Student: The target is small ribosomal subunit protein bS6 from Elusimicrobiaceae: MRTYESVLIVKPQLSDGEVGEFVTKAKELITKNGGEVISEEKLGRRKFTHEVNHVRDGFYLYLKFKAEPKFVKVFEDALKLNEKVLRSMTMVAVEVKVKPAPVVAK

The starting nanobody, numbered sequentially along its chain, is: QVQLQESGGGLVQAGGSLRLSCAASGYTSNLARMGWYRQAPGKEREFVAAILIFGITLYADSVKGRFTISRDNAKNTVYLQMNSLKPEDTAVYYCAASRSRSGDAAYWGQGTQVTVSS

Co-folded model of the target and the binder:
Amino acid sequence: MRTYESVLIVKPQLSDGEVGEFVTKAKELITKNGGEVISEEKLGRRKFTHEVNHVRDGFYLYLKFKAEPKFVKVFEDALKLNEKVLRSMTMVAVEVKVKPAPVVAK
Amino acid sequence: QVQLQESGGGLVQAGGSLRLSCAASGYTSNLARMGWYRQAPGKEREFVAAILIFGITLYADSVKGRFTISRDNAKNTVYLQMNSLKPEDTAVYYCAASRSRSGDAAYWGQGTQVTVSS
Repeated sequence: MRTYESVLIVKPQLSDGEVGEFVTKAKELITKNGGEVISEEKLGRRKFTHEVNHVRDGFYLYLKFKAEPKFVKVFEDALKLNEKVLRSMTMVAVEVKVKPAPVVAK
Repeated sequence: QVQLQESGGGLVQAGGSLRLSCAASGYTSNLARMGWYRQAPGKEREFVAAILIFGITLYADSVKGRFTISRDNAKNTVYLQMNSLKPEDTAVYYCAASRSRSGDAAYWGQGTQVTVSS
């Protein structure tokens, strides 16, 4: 298992509820394939348009998750088929030693 | 193959500033994530900051508000501006980079020492 980060840009016309449903389904795809979602952030609409010349209008999402390396293609292929997704990019989050669950004592 | 070379480390008094640079060379296409990690003596290497595709930046809680990561794509160089330095920031700082849409491991630099004296 490795840790990955995905940046997703979805249609700006989606409501907050529709974004929530999309995120839920994306997390389910990860977990159904033996992965573990670590965190999710909704970065908002057009947040980065003023800082990067190649940025598109859309709702920007960030997911951090653990998965087997071969899931990366499965995830990206599924996102390419989803009409709500304008862009996706999944990258290895550079691994340092996996921090054990912080459960020492108490 | 990618080579990462860190520079800009050194000795600085607490409250001071340093700017680290990491230049990437070789096959630098698709380096979608570049970032900084640090390792203090006797401790595990820990995440400091990263800059992703689309200009997204990530920071460890311990450095938020003090450190700023930036990237010059024309020079294939990532920078870490470190302000308000504390003795706890003393470590070897490593640059790391990952290619997009790959399950493969990241690339690492050899590190640059940062020492913050009280």

Tutor: Every structure and mutation effect here is inferred from computed models, and none is measured.

Student: The first round pairs R33S with S100R. Binder R33, in CDR1, forms a salt bridge with target E5, and S100, in CDR3, rests against target M89. Do these mutations cost us anything in binding?

Tutor: Yes, predicted binding drops, and the model cannot place the binder reliably. Losing the charge pair or crowding M89 could be responsible. The starting design remains our template, the best so far.

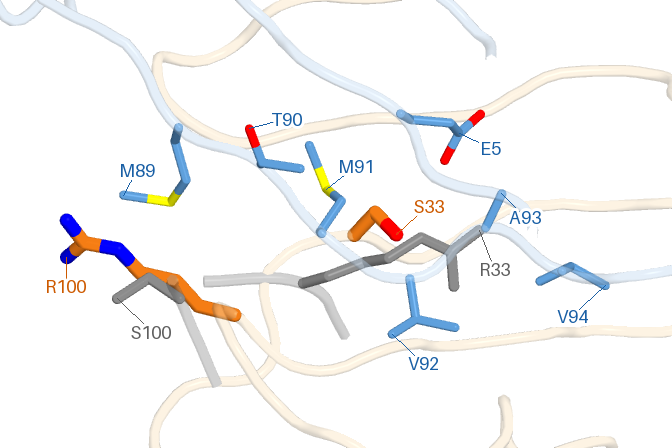
R33S and S100R near target E5 and M89, with old side chains gray, new ones orange and target residues blue. The close-ups each come from a single predicted structure, whose polar contacts are dashed; the text goes by what most predictions agree on, which may be fewer bonds.

Student: In CDR2, F54 lies against target I9, Y60 and R87, and L58 against target Y62. Would F54N with L58V help or hurt?

Tutor: Hurt, by prediction, and no dependable pose emerges. A small polar asparagine probably replaces the phenyl ring poorly, though the shorter valine could contribute.

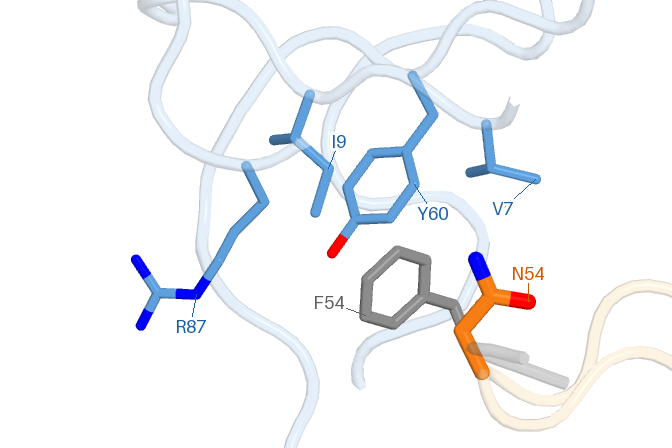
F54N laid onto the template's pose, with target V7, I9, Y60 and R87.

Student: Determine whether binding rises after R33M, S98M and R101I. R33 pairs with target E5. In CDR3, S98 hydrogen-bonds to the backbone of target V92, and R101 to that of S88 while touching M89.

Tutor: No, it is predicted to fall, with the binder's placement uncertain. Three polar side chains turn hydrophobic together, plausibly sacrificing their polar bonds, but I cannot single one out.

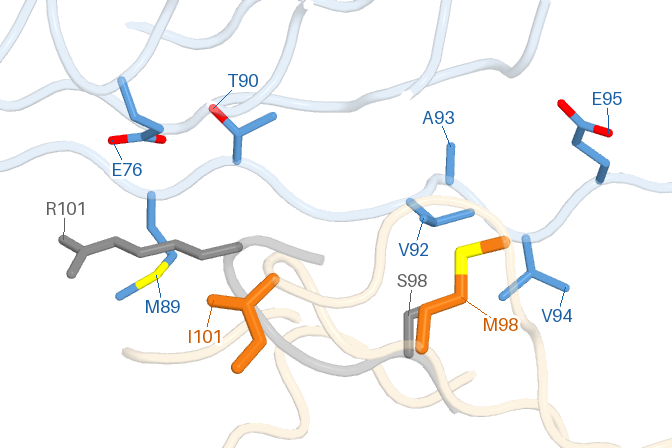
R101I and S98M laid onto the template's pose, near target M89, T90 and V92.

Student: Should I prioritize L58Q alone, replacing the leucine against target Y62?

Tutor: No particular reason; predicted binding is about unchanged, so the template stays. Glutamine only grazes target E5 and Y62, and binder L52 and R33 lose some packing. Position 58 seems to tolerate a polar residue.

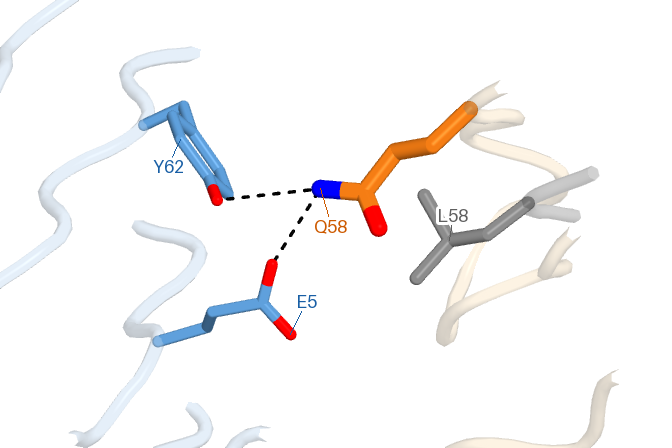
L58Q beside target E5 and Y62.

Student: Is binding enhanced by R33Q with S98N? Those positions supply the salt bridge to target E5 and a hydrogen bond to the V92 backbone.

Tutor: No, it is essentially unaltered in the model, so neither is kept. Q33 hydrogen-bonds to E5, while N98 retains the V92 bond and touches target V94. The pose shifts, bringing binder I53 against target V7 and I56 against Y60. The charge at 33 appears dispensable here, perhaps because hydrogen bonding survives.

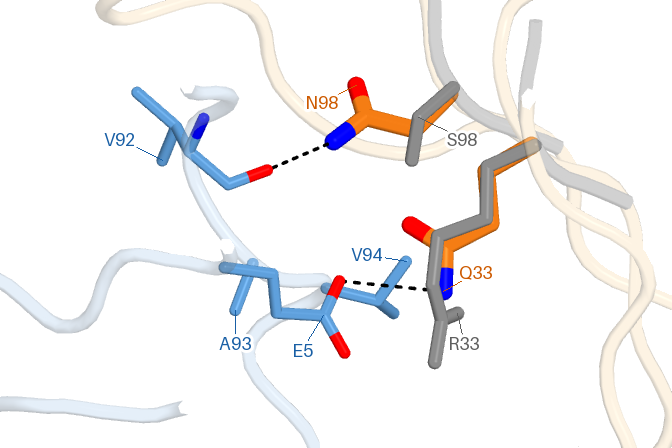
R33Q and S98N near target E5, V92 and V94, with the old binder laid onto the new pose.

Student: L52, in CDR2, contacts target Y62, and D104, in CDR3, just brushes target V92. Do L52I and D104R cost us anything?

Tutor: No cost; predicted binding holds, and the template stands. I52 settles against target V7 and M91, apparently trading one hydrophobic contact for others. R104 only skims target R2 and V92, which may be why reversing the charge matters little.

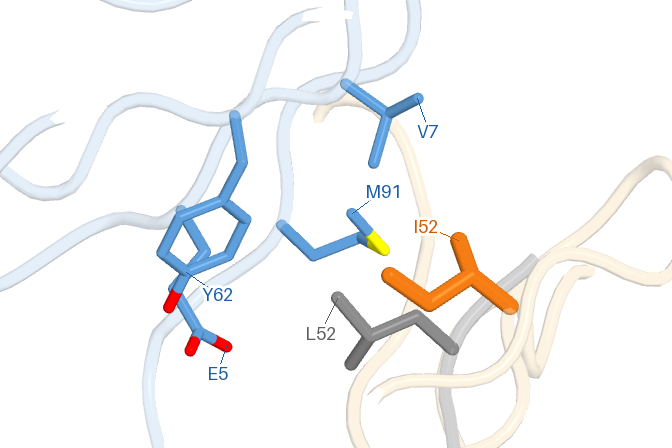
L52I among target E5, V7, Y62 and M91.

Student: Would R101G help or hurt? The arginine bonds to the backbone of target S88 and leans on M89.

Tutor: Help, the model predicts, and this becomes the template. G101 makes a backbone-to-backbone hydrogen bond with target T90, and neighboring binder S102 now touches target Y4 and bonds to it through its backbone. Glycine's small size and flexibility probably let CDR3 lie closer along the target's strand.

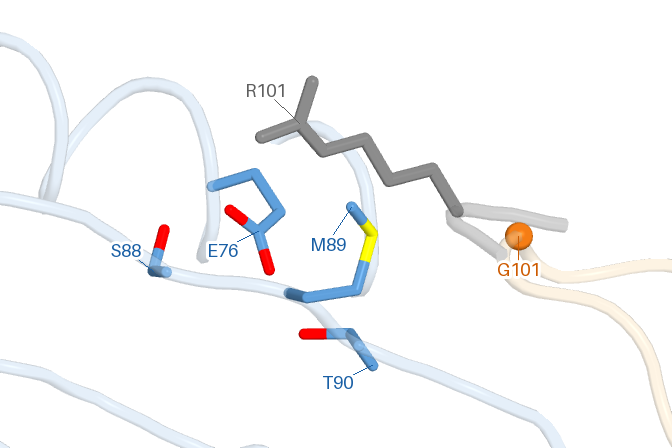
R101G near target S88, M89 and T90.

Student: Determine whether binding rises after R99Y and A105T in CDR3. R99 lightly touches target M91 and V92, while A105 has no lasting contact.

Tutor: No, predicted binding falls. Y99 touches the same residues just as lightly, T105 finds no steady partner, and binder G103 loses its backbone hydrogen bond to target R2. The loop may be disturbed indirectly, by either mutation.

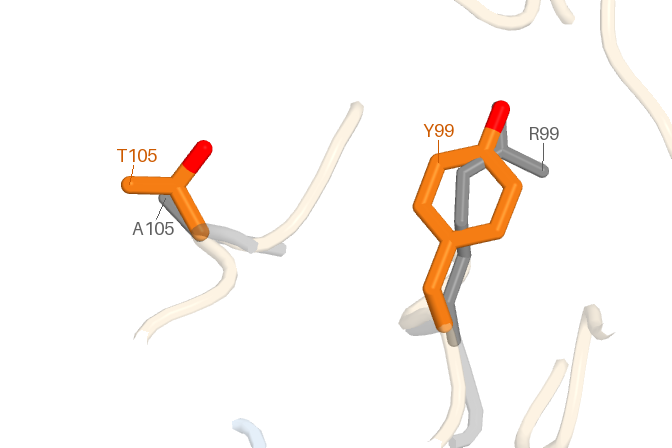
R99Y and A105T, with no target residue close enough to draw.

Student: A32, in CDR1, sits against target M91, and I56, in CDR2, against target V7, L43 and Y60. Should I prioritize A32I with I56W?

Tutor: No, deprioritize it; predicted binding falls steeply, leaving no trustworthy pose. Both side chains grow where contact already exists, so crowding is a reasonable guess.

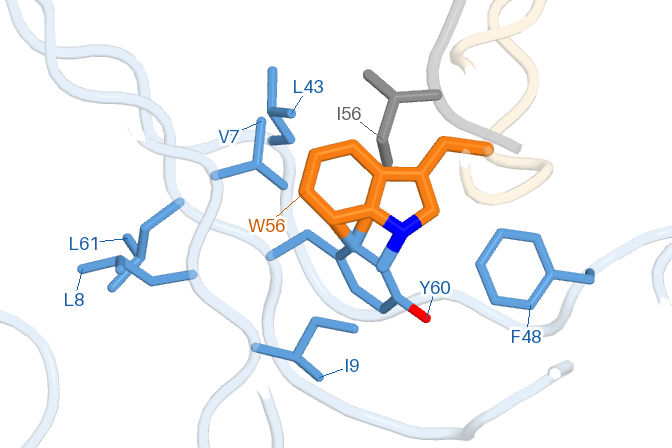
I56W near target V7, L43 and Y60.

Student: Is binding enhanced by A32G, I53G and A105T? A32 meets target M91, I53 in CDR2 meets target M89, and A105 has no steady partner.

Tutor: Yes, greatly enhanced in the prediction, and all three enter the template. The glycines only graze the methionine patch, and T105 brushes target R2. Binder L52 gains contact with target V7 and F54 with S88, although R33 loses packing against E5 and S102 against Y4. Removing bulk may let CDR2 seat better, but no mutation can be credited alone.

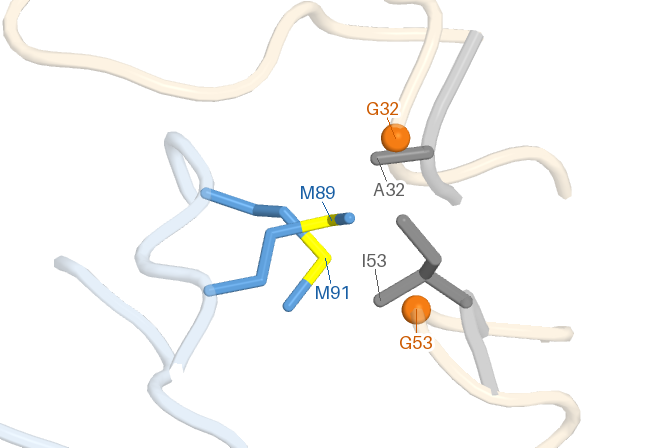
I53G and A32G beside target M89 and M91.

Student: G101 bonds backbone to backbone with target T90. Does G101N cost us anything?

Tutor: Yes, modelled binding weakens. Asparagine keeps that bond, adds another to the T90 backbone and touches target E76. However, binder R99 loses its backbone bond with target V92, and S102 its contact with V72. The side chain seems to gain locally at the expense of the loop's overall fit.

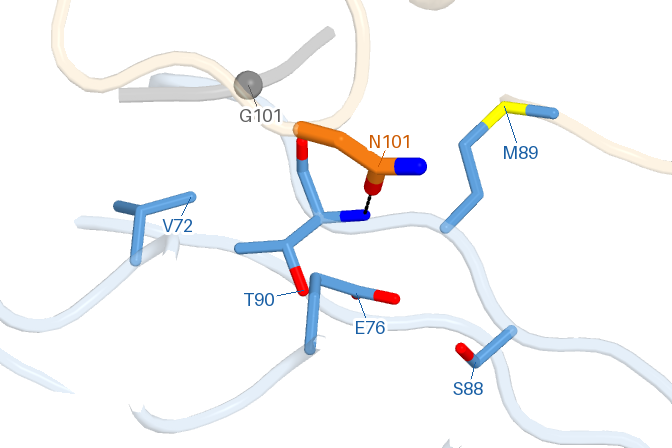
G101N near target V72, E76 and T90.

Student: Would G55Q, G101L and A106L help or hurt? G55, in CDR2, has no regular partner, G101 bonds to target T90, and A106, in CDR3, rests on target V94.

Tutor: Hurt badly, by prediction, and the model settles on no clear arrangement. Three small residues are enlarged, which could obstruct close approach or alter the loops' shapes.

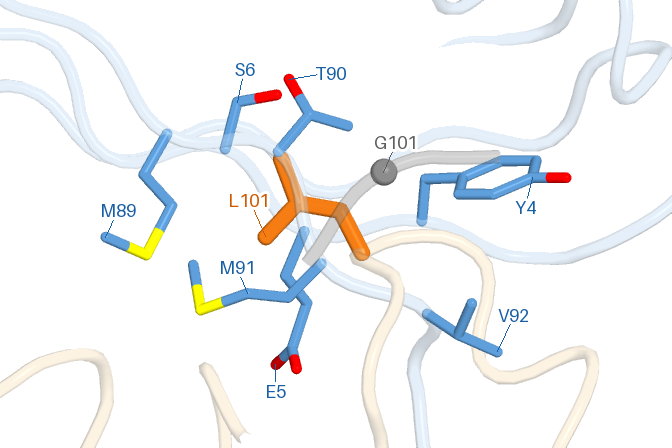
G101L laid onto the template's pose, near target M89, T90 and M91.

Student: F54 now nestles among target V7, I9, R87, S88 and M89. Determine whether binding rises after F54I.

Tutor: No, it falls sharply in the model, and the pose becomes unreliable. This mutation stands alone, so the loss belongs to position 54. Isoleucine is still hydrophobic, which suggests that the site needs the ring's reach and flat shape too.

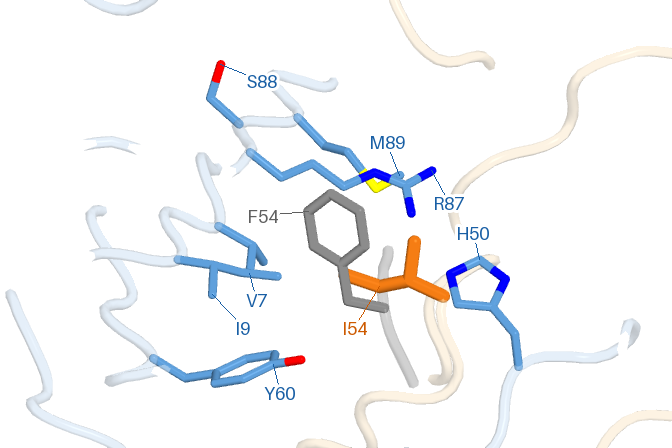
F54I among target V7, I9, R87, S88 and M89.

Student: Should I prioritize I56V with S102G? I56 touches target V7, L43 and Y60, and S102, in CDR3, touches target P69 and V72.

Tutor: Yes, prioritize it; predicted binding rises, and the template takes both. Valine keeps the same partners with less bulk. G102 gives up the serine's contacts and forms a backbone hydrogen bond to target Y4. A more pliable loop may explain the gain, though the two mutations are not separated.

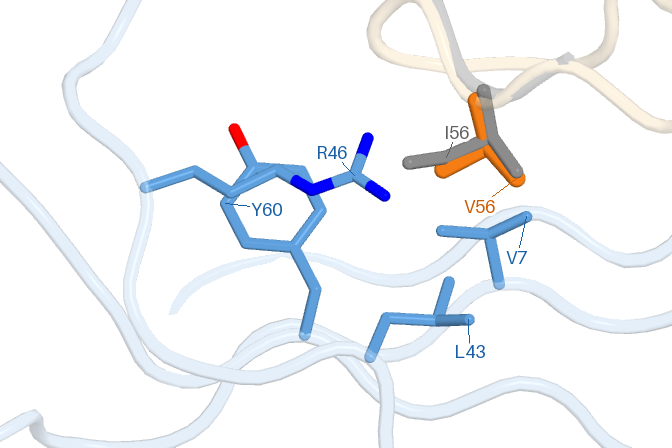
I56V beside target V7, L43 and Y60.

Student: Is binding enhanced by S100Y, replacing the serine against target M89?

Tutor: No, it is expected to be greatly diminished. Tyrosine contacts both target M89 and M91, but binder G102 loses its bond to target Y4. The large ring probably pushes the loop out of position, outweighing the added packing.

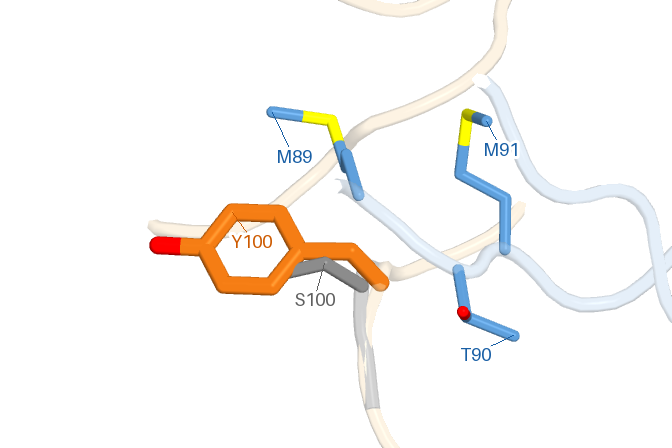
S100Y near target M89, T90 and M91.

Student: In CDR2, L52 touches target E5, V7, Y62 and M91, F54 fills its site by I9 and M89, and G55 skims R46. Do L52R, F54I and G55L cost us anything?

Tutor: Yes, predicted binding drops heavily, with no credible placement. F54I was already very damaging alone and could account for this, so we learn little about the other two.

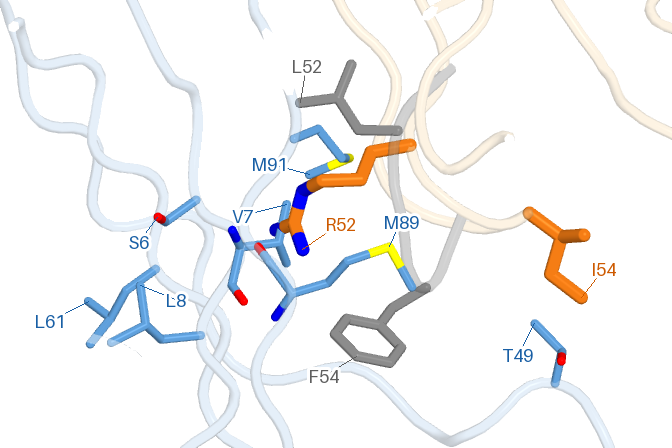
F54I and L52R laid onto the template's pose, near target V7, M89 and M91.

Student: Would L58Q, G101L and T105G help or hurt? L58 contacts target Y62, G101 bonds to target T90, and T105 brushes target V92.

Tutor: Hurt, according to the model. Q58 touches and hydrogen-bonds to Y62, L101 keeps the T90 bond, and G105 grazes target R2 and V92. Binder G102 and G103 both lose their bonds to target Y4, with G103 switching to R2, and D104 loses its packing there. L58Q was neutral on an earlier template and G101N was unfavorable, so I suspect the side chain at 101, without proof.

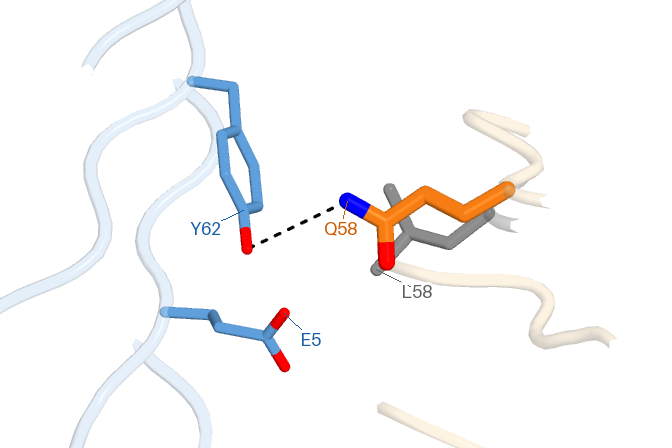
L58Q with target E5 and Y62.

Student: Determine whether binding rises after F54V, S98K and G101F. F54 occupies the site around target I9 and M89, S98 touches target V92 and bonds to its backbone, and G101 bonds to T90.

Tutor: No, computed binding falls a long way, and the binder's position is unresolved. Removing the ring at 54 and adding bulk at 101 both echo earlier losses, while lysine's part is unknown.

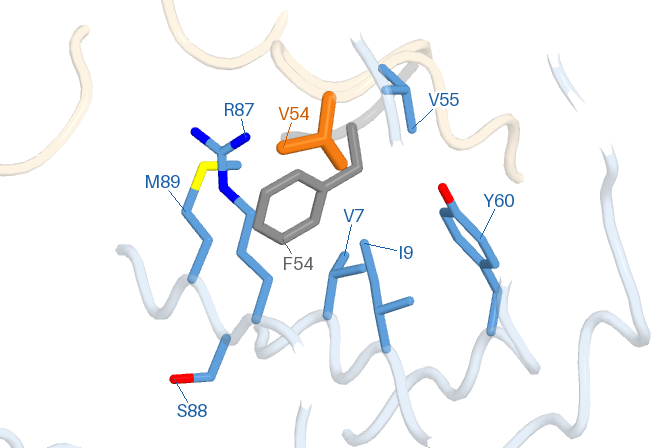
F54V near target V7, I9, R87 and M89.

Student: Should I prioritize G53F, G102V and D104W? G53 lightly touches target V7, M89 and M91, G102 bonds to target Y4, and D104 lies against target R2.

Tutor: No, deprioritize it; predicted binding falls greatly. F53 meets target M89, V102 meets V72 and W104 meets R2. Yet binder R99 and G103 lose their backbone hydrogen bonds to target V92 and Y4, and the G102 bond is gone too. The added bulk seems to dislodge CDR3.

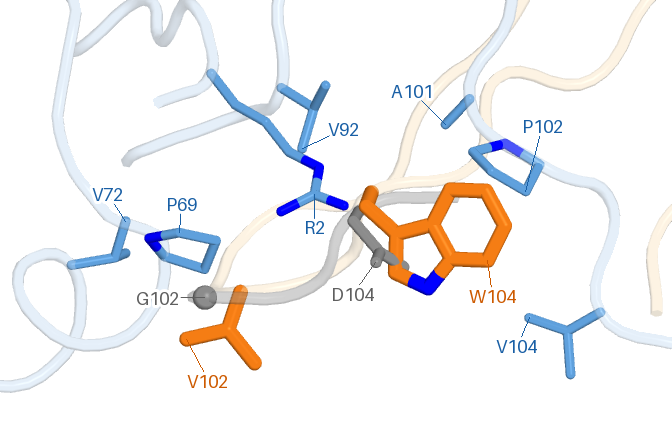
D104W and G102V near target R2, P69, V72 and V92.

Student: Which design is best overall, and what does this target want from a binder?

Tutor: The best carries A32G, I53G, I56V, R101G, S102G and A105T. It is predicted to bind far better than the start, with a confidently modelled interface. Its sequence is: QVQLQESGGGLVQAGGSLRLSCAASGYTSNLGRMGWYRQAPGKEREFVAAILGFGVTLYADSVKGRFTISRDNAKNTVYLQMNSLKPEDTAVYYCAASRSGGGDTAYWGQGTQVTVSS

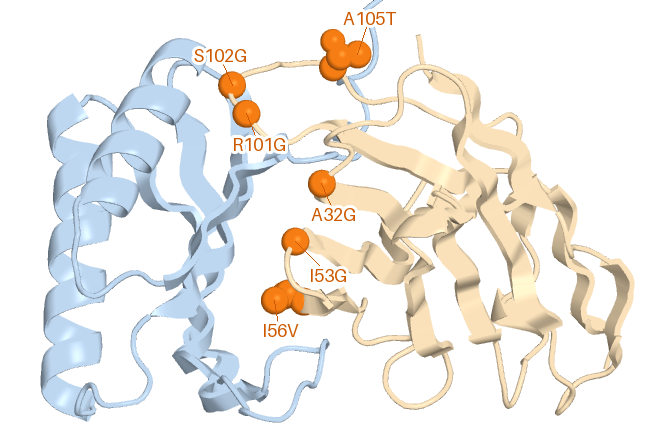
The whole final complex, with the target pale blue, the binder pale orange and side chains that differ from the start as orange spheres.

Tutor: The predictions favor a hydrophobic CDR2 against the target's strands. Binder F54 is the clearest requirement, with its ring among target V7, I9, R87, S88 and M89. Modest aliphatic side chains suit 52 and 56, around target V7, while 58 tolerates glutamine. Position 33 seems to want a polar partner for target E5.

In CDR3, they favor hydrogen bonds involving the backbone: binder S98 and R99 to target V92, G101 to T90, and G102 and G103 to Y4. Binder framework residues Y37, E44, R45 and W108 hold the target's stretch from V94 to K99, though no round varies them.

Above all, the predictions favor a small residue at 100 and glycine at 101, with glycines at 32, 53 and 102 supported only in combination. They argue against removing the ring at 54, and against bulky side chains that gain a local contact while costing CDR3 its backbone bonds.